Nanobody variants against methionine--tRNA ligase

The starting design is a 123-residue nanobody that meets its target, methionine--tRNA ligase, with its framework and its CDR2 and CDR3 loops. Every structure and outcome here is computed, and none is measured in an assay.

Target sequence: MEEAPVEEKKEEIPTEATYSDFAKLELKVGLVKSAEILEKSEKLLRLTVDFGTEERQVLSGIRKFYSPEDVVGKKFVFVTNLQRRKIMGLESQAMIMAAEDENGIVLLQPEKDITPGSKVC

Starting design: EVQLLESGGGEVQPGGSLRLSCAASGFTFSSSNISWYRQAPGKQREWVSTITSFDDAYYAESVKGRFTISRDNAKNTLYLQMSSLRAEDTAVYYCAKDVARERGKRRPPKHYWGQGTLVTVKP

This is the structural model for those sequences.
């Protein structure tokens, strides 16, 4: 017994994500323990982020809107399973999540206090 | 008017200790997060440490375990206790306070800065 898969595929929208697509991402709350300005970059901060069981280095282009004291001691949302990149010889081991409008970016935070490393879903 | 006045810099041998102070005025010190930055010759200013209004302390990786930030709200004074000093710690040290942003507005960060105090670690 076979279905007619061609007609069913025509009804699928290729730009829509399935839940399985979303579930491939690991999103976690991280606590920023330190933030450094990189000498040779105008845009990057180098963050040290506590995810509970480990700390990771994160390079993020948020320097235009965030100073180190704006982010240290605060919790944000990170993607933790992207392919890692090296930027200026340093490995970036997660990506901090931001929202953007015409006025720039804002970082995303948990609405209430929560343990570093908590899963975001 | 926000004013920040650093003191306590000087020359020290490697492995030595210094305590920096920052006298603050012109704002509610006890409810503010206050930071130390430093600038070595030919480099950009770099963040060293922040203490929150709740006395939570945060440090750059390069100074963690060697420097201790503290505050005395009764004296409106920020401190940086430096130990196990190294040549790479040679810099002008600044205390800094973020300039408050209006609610709903975004702009690049700005700081009030002190004049700085020089720390020299002899080779």
């Amino acid at each position: 017994m076979e279905e007619a898969p061609v007609e069913e595929k025509k009804e699928e929208i290729p730009t829509e994500a399935t839940y399985s697509d979303f579930a491939k991402l690991e999103l976690k709350v991280g606590l920023v323990k330190s933030a450094e300005i990189l000498e040779k970059s105008e845009k990057l901060l180098r963050l040290t982020v506590d995810f509970g069981t480990e700390e990771r280095q994160v390079l993020s282009g948020i320097r235009k809107f965030y100073s180190p004291e704006d982010v240290v001691g605060k919790k944000f949302v990170f993607v933790t399973n992207l392919q890692r990149r090296k930027i200026m010889g340093l490995e970036s081991q997660a990506m901090i999540m931001a929202a953007e409008d015409e006025n720039g970016i804002v970082l995303l935070q948990p609405e209430k206090d929560i343990t570093p490393g908590s899963k975001v879903c | 008017e926000v004013q920040l006045l650093e003191s306590g810099g000087g020359e020290v041998q490697p492995g030595g200790s210094l305590r920096l102070s920052c006298a603050a005025s012109g704002f509610t010190f006890s409810s503010s997060n206050i930071s130390w930055y430093r600038q070595a010759p030919g480099k950009q200013r770099e963040w060293v440490s922040t203490i929150t209004s709740f006395d939570d302390a945060y440090y750059a990786e390069s100074v963690k375990g060697r420097f201790t930030i503290s505050r005395d709200n009764a004296k409106n004074t920020l401190y940086l206790q430096m130990s196990s000093l190294r040549a790479e710690d040679t810099a002008v040290y600044y205390c800094a306070k973020d300039v408050a942003r209006e609610r709903g507005k975004r702009r690049p960060p700005k700081h009030y800065w002190g004049q700085g105090t020089l720390v020299t670690v002899k080779p």

Residues are numbered sequentially along each chain, not by an antibody scheme. Target residues are always labelled as such; all others are the binder's.

In the framework, Trp47 lies against target Ser34, Ala35, Pro68 and Val72, while Tyr37 hydrogen-bonds to target Glu69 and Gln44 to target Glu39 and Arg63. CDR2 covers target Val72, and CDR3 follows the target stretch from Phe65 to Asp70. Each trial mutates the best design so far, the incumbent, and is compared with it.

Trial 1. Pro109 in CDR3 rests on target Phe65, Tyr66 and Ser67. What does Pro109Trp do?

Result: The variant ranks far lower, and its binding position is uncertain. Tryptophan may be too bulky for this target loop, and it gives up proline's restraint on the backbone.

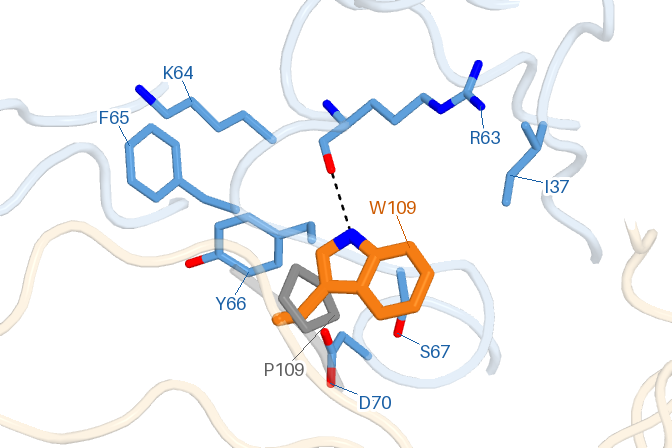
Pro109Trp near target Phe65, Tyr66 and Ser67, with the old side chain gray, the new one orange and target residues blue. Throughout, dashed lines are the polar contacts of just the one model drawn; only those that persist from model to model count as bonds in the text.

Trial 2. Ser35 in CDR1 grazes target Glu69, and Tyr59 in CDR2 grazes target Lys33 and Ser34. How do Ser35Tyr and Tyr59Thr fare together?

Result: Predicted affinity is much lower, with no dependable model of the complex. Tyrosine might crowd target Glu69, but either mutation could be responsible.

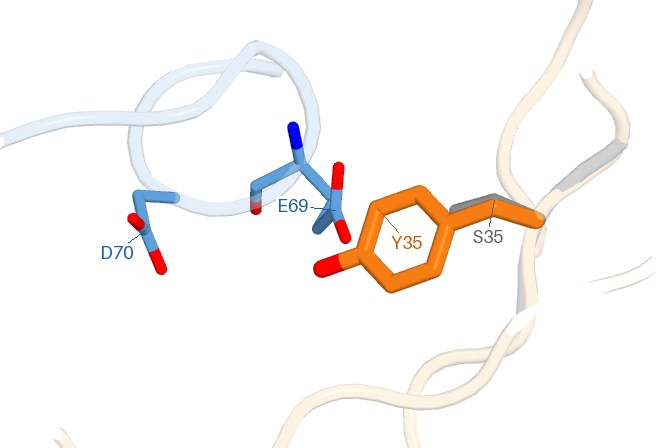
Ser35Tyr, overlaid on the earlier pose, near target Glu69 and Asp70.

Trial 3. In CDR3, Arg101 forms a salt bridge with target Asp70, and Arg107 brushes target Phe65. What follows from Arg101Lys with Arg107Leu?

Result: The pair is expected to hurt, and the binder cannot be placed reliably. Lysine keeps the charge at 101, so the cost may lie in its shorter reach or in the change at 107.

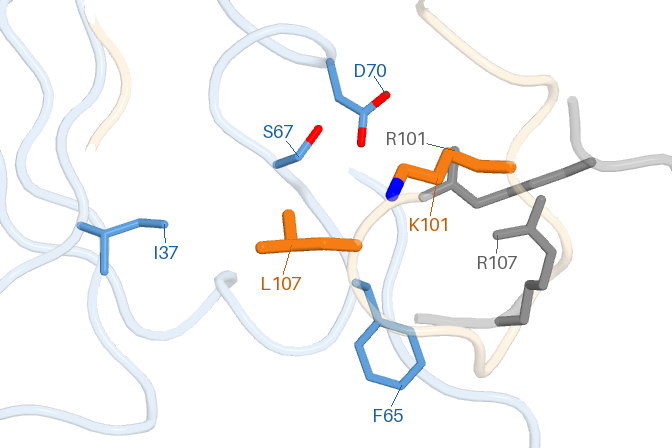
Arg101Lys and Arg107Leu, overlaid on the earlier pose, near target Phe65 and Asp70.

Trial 4. What if Arg101Pro and Pro109Asn replace both the partner of target Asp70 and the ring lying on target Phe65 to Ser67?

Result: This design ranks far below the incumbent, and its contacts are unresolved. Losing the salt bridge while moving a proline within CDR3 could disturb both attraction and loop shape.

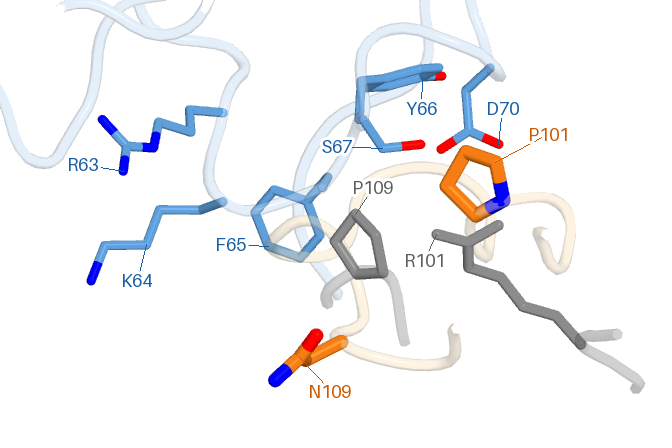
Arg101Pro and Pro109Asn, overlaid on the earlier pose, near target Phe65, Tyr66 and Asp70.

Trial 5. How does Pro109Gln do alone, at the same contact with target Phe65, Tyr66 and Ser67?

Result: It is predicted to be harmful, and no clear binding arrangement emerges. A flexible, polar side chain probably substitutes poorly for the compact ring.

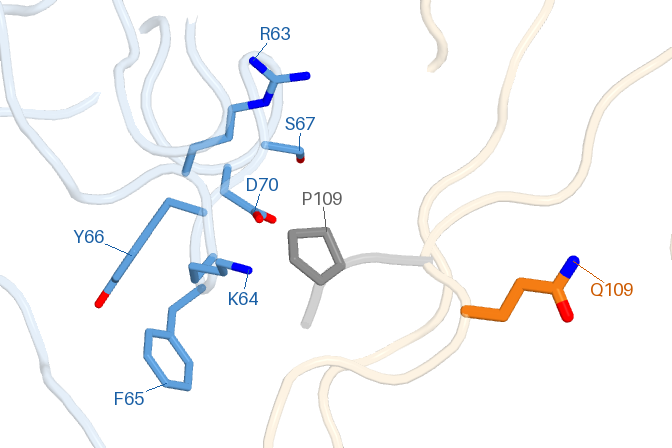
Pro109Gln, overlaid on the earlier pose, near target Phe65, Tyr66 and Ser67.

Trial 6. Tyr59 skims target Lys33 and Ser34, while Arg101 pairs with target Asp70. What comes of Tyr59Trp plus Arg101Tyr?

Result: Predicted affinity falls sharply, leaving the placement in doubt. Tyrosine cannot supply the salt bridge, though the larger ring at 59 may also contribute.

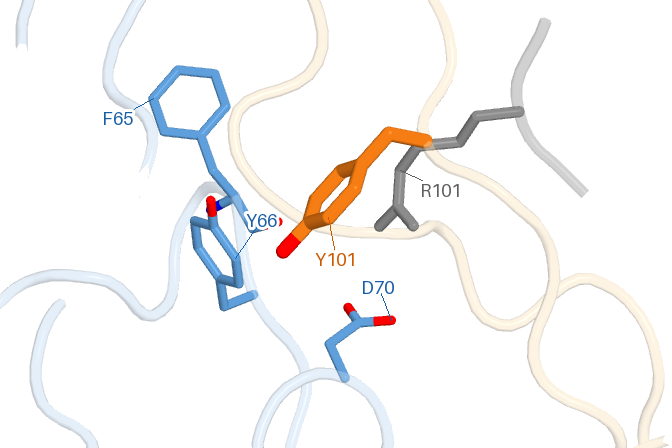
Arg101Tyr, overlaid on the earlier pose, near target Phe65, Tyr66 and Asp70.

Trial 7. Asp98 in CDR3 sits close to target Glu69 and Asp70. What is the effect of Asp98Arg?

Result: The variant ranks higher and becomes the incumbent. Arg98 lies against target Asp70 and forms a salt bridge with it, while Arg101 loses its own. The likely benefit is that attraction replaces repulsion beside this acidic helical patch.

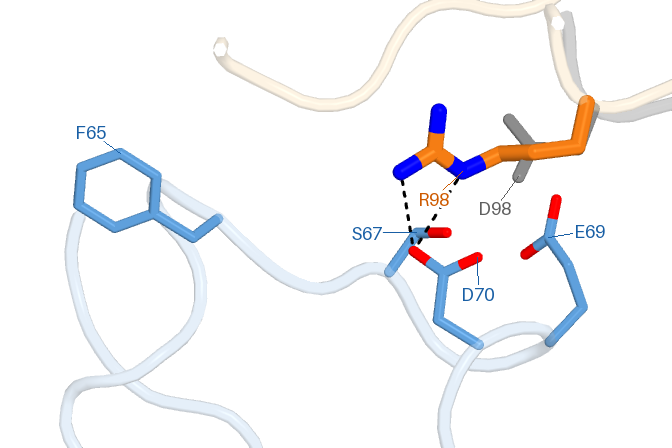
Asp98Arg near target Ser67, Glu69 and Asp70.

Trial 8. With Arg98 in place, Pro109 contacts target Lys64 through Ser67. How does Pro109Gln fare in this setting?

Result: It is expected to hurt badly, and the complex is again poorly defined. The new salt bridge apparently does not make the proline dispensable.

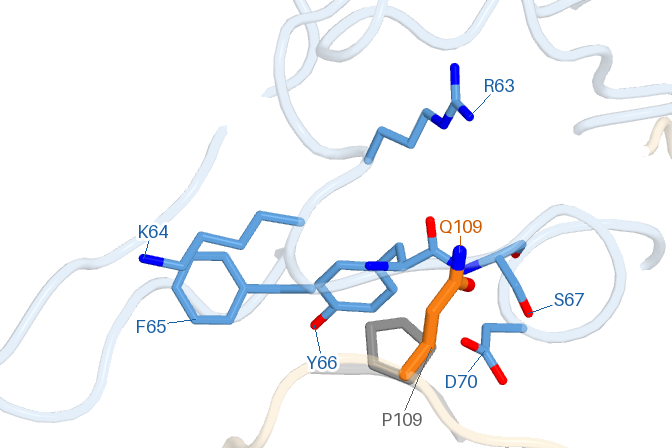
Pro109Gln near target Lys64, Phe65, Tyr66 and Ser67.

Trial 9. Tyr58 in CDR2 covers target Val72 and Gly73, and His111 in CDR3 touches and hydrogen-bonds to target Glu69. What do Tyr58Leu and His111Lys do?

Result: Together they rank much lower, with no trustworthy picture of the interface. Leucine may cover less surface, or lysine may miss histidine's bonding geometry; the trial cannot separate the two.

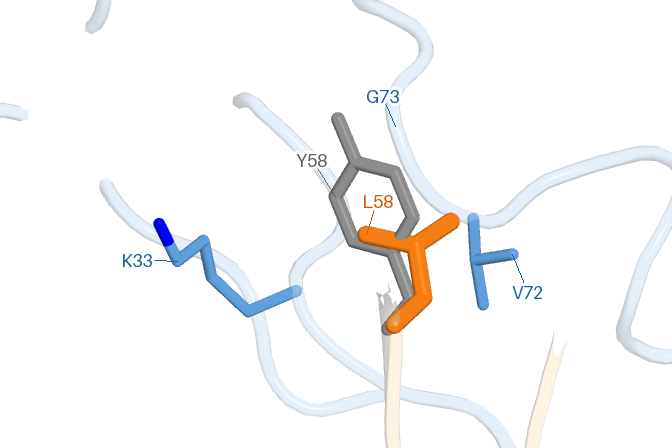
Tyr58Leu, overlaid on the earlier pose, near target Lys33, Val72 and Gly73.

Trial 10. In CDR3, Gly104 just reaches target Asn103, and Lys110 has no lasting target contact. What happens with Gly104Arg and Lys110Glu?

Result: The pair is predicted to be helpful, and both mutations are carried forward. Neither new residue engages the target consistently, so contacts do not explain the gain.

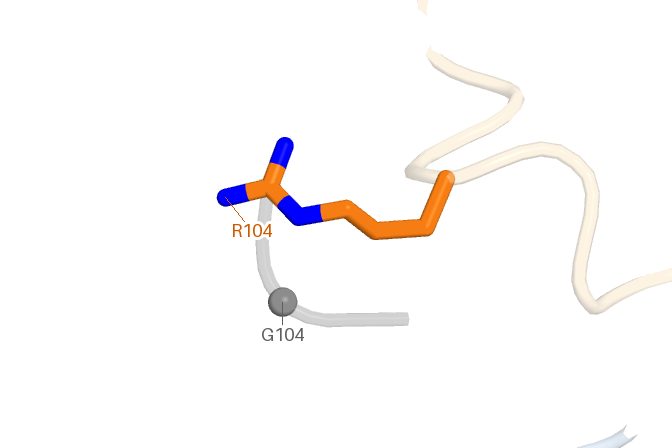
Gly104Arg, with the old binder overlaid on the new pose and no target residue close enough to draw.

Trial 11. Neither Ala100 nor, by now, Arg101 holds on to the target. How does CDR3 respond to Ala100Pro with Arg101Met?

Result: Predicted affinity is higher, making this the incumbent. The new residues also lack stable target contacts. Proline might stiffen the loop near Arg98, but neither mutation can be credited alone.

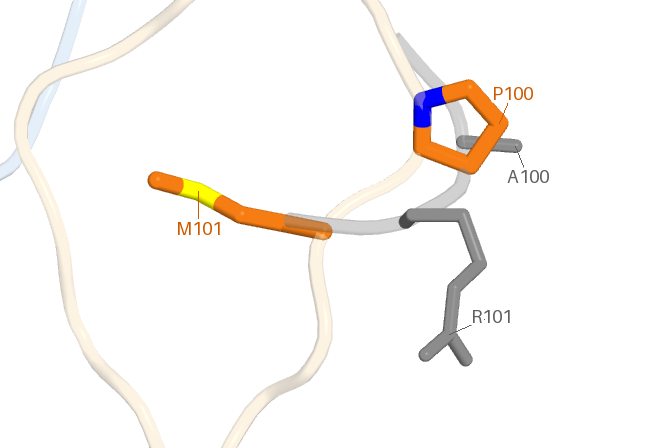
Ala100Pro and Arg101Met, with no target residue close enough to draw.

Trial 12. Thr50 in CDR2 touches target Glu69. Arg106 in CDR3 lies along target Phe65, Asn103 and Val106 and forms a salt bridge with target Asp101. What about Thr50Arg with Arg106Phe?

Result: The combination is predicted to be very harmful, and its fit cannot be established. Phenylalanine cannot keep the salt bridge, and arginine may be too large at 50.

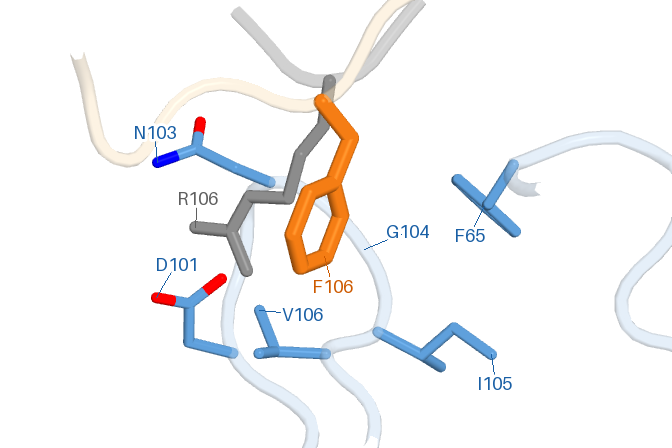
Arg106Phe near target Phe65, Asp101, Asn103 and Val106.

Trial 13. Tyr59 lightly touches target Lys33 and Ser34. Arg98 now hydrogen-bonds to target Ser67, rests against target Glu69 and pairs with target Asp70. Where do Tyr59Arg and Arg98Lys leave the design?

Result: It ranks far lower and has no reliable bound position. Lysine may fail to reproduce the bonds of arginine's broad tip, but Arg59 could also be unfavorable beside target Lys33.

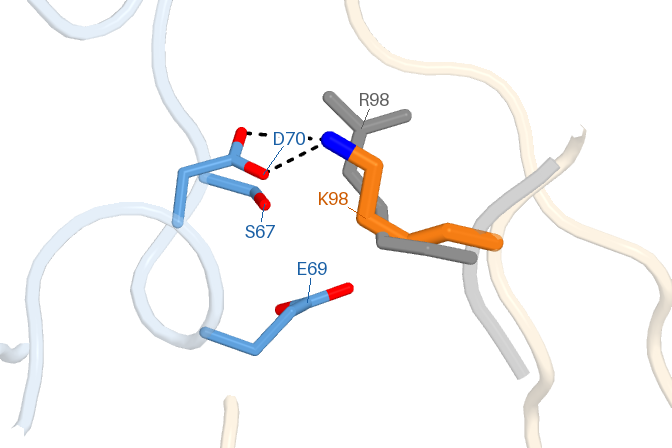
Arg98Lys near target Ser67, Glu69 and Asp70.

Trial 14. Lys105 in CDR3 makes no regular contact with the target. Does Lys105Arg change anything?

Result: It is predicted to be harmless but no improvement, so the incumbent stays. Arg105 finds no steady partner either, which plausibly explains why exchanging positive side chains matters little.

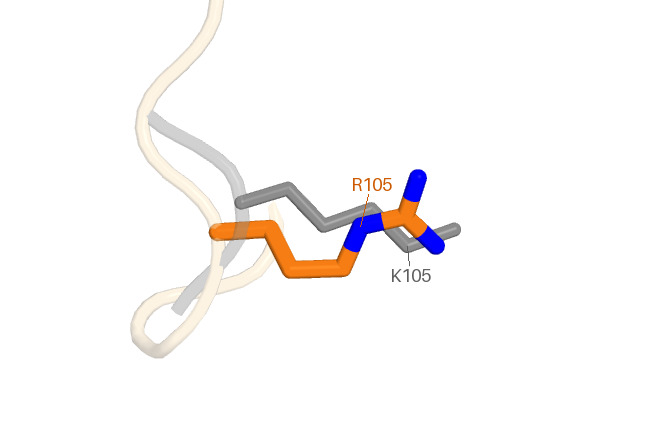
Lys105Arg, with no target residue close enough to draw.

Trial 15. Thr50 sits against target Glu69. What does Thr50Val do?

Result: Predicted affinity is lower. Val50 still touches target Glu69, but contacts shift around target Ser34: Trp47 leaves it, and Glu61 trades a side-chain hydrogen bond for a backbone one and packing, while Tyr59 gains a backbone bond. Since valine is similar in size, threonine's hydroxyl may better suit the charged neighbor.

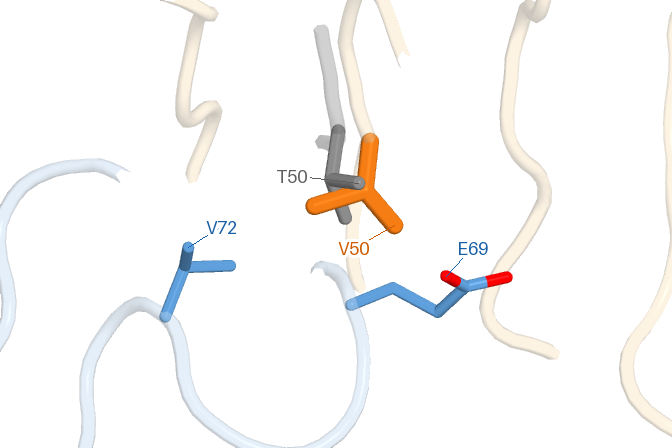
Thr50Val near target Glu69 and Val72.

Trial 16. Tyr59 has only glancing contact with target Lys33 and Ser34, as does Arg107 with target Lys64 and Phe65. How do Tyr59Phe and Arg107Glu compare?

Result: The variant ranks about level with the incumbent and is not kept. Both contacts remain marginal, suggesting that neither the hydroxyl at 59 nor the positive charge at 107 is essential.

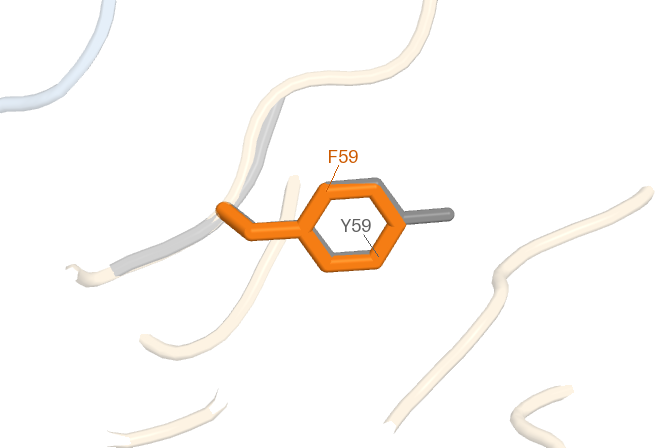
Tyr59Phe, with no target residue close enough to draw.

Trial 17. His111 hydrogen-bonds to target Glu69. What follows from His111Ser?

Result: This mutation is expected to hurt greatly, and the modelled binding position becomes uncertain. Serine is probably too short to keep the bond. With the earlier lysine variant, this suggests that histidine's particular shape matters.

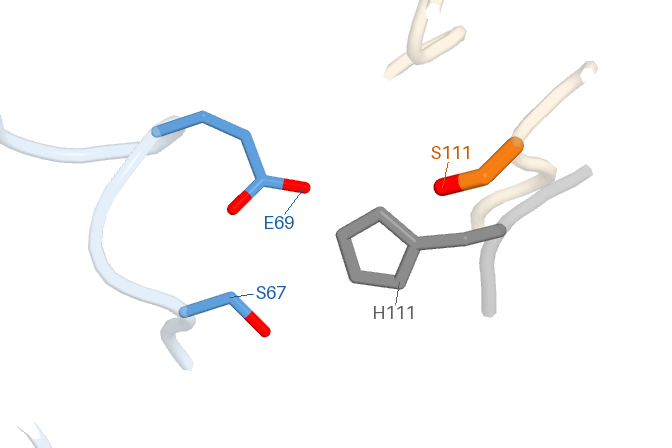
His111Ser near target Ser67 and Glu69.

Trial 18. Arg98 engages target Ser67, Glu69 and Asp70, whereas Arg103 in CDR3 has no persistent target contact. What do Arg98Ser and Arg103Pro do together?

Result: They rank lower, and the incumbent stands. Ser98 hydrogen-bonds to target Glu69, Thr50 gains contact with target Val72, and Pro103 has no steady partner. Losing the salt bridge is a likely cost, though proline may also alter the loop.

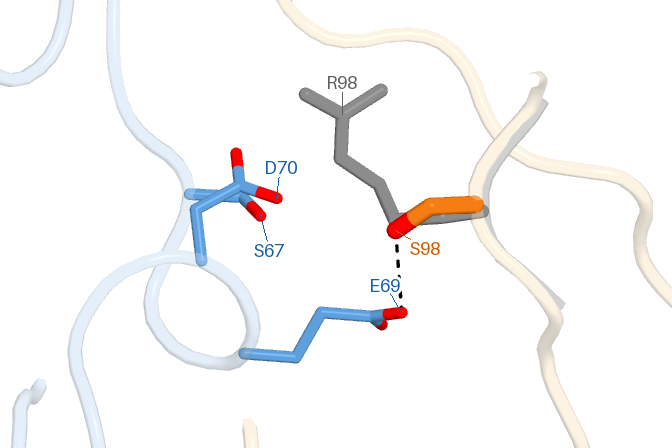
Arg98Ser near target Ser67, Glu69 and Asp70.

The best design overall is the incumbent from trial 11, carrying Asp98Arg, Ala100Pro, Arg101Met, Gly104Arg and Lys110Glu. It ranks far higher than the start, and its interface is predicted with moderate confidence.

Final design: EVQLLESGGGEVQPGGSLRLSCAASGFTFSSSNISWYRQAPGKQREWVSTITSFDDAYYAESVKGRFTISRDNAKNTLYLQMSSLRAEDTAVYYCAKRVPMERRKRRPPEHYWGQGTLVTVKP

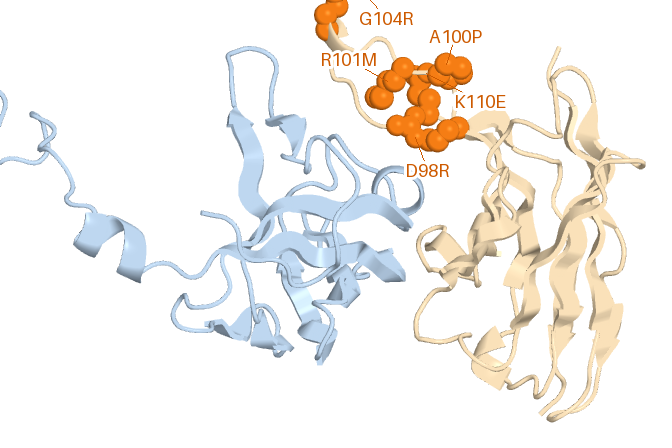
The final complex, with the target pale blue, the binder pale orange and side chains that differ from the start as orange spheres.

What does this target want from a binder? The predictions favor polar and positive partners for target Glu69 and Asp70: arginine at 98 for a salt bridge, histidine at 111 for a hydrogen bond, and threonine over valine at 50. Against target Phe65 to Ser67, they favor compact, rigid Pro109.

They also support keeping aromatic Tyr58 over target Val72 and positive Arg106 beside target Asp101, although these are changed only in pairs. Framework residues Tyr37, Gln44, Trp47 and Glu61 supply much of the remaining modelled interface but are never varied. Positions 100, 104, 105, 107 and 110 accept some changes, as does 101 once Arg98 pairs with target Asp70.

The predictions argue against a negative charge at 98, against replacing Pro109 or His111, and against leaving target Asp70 without a positive partner.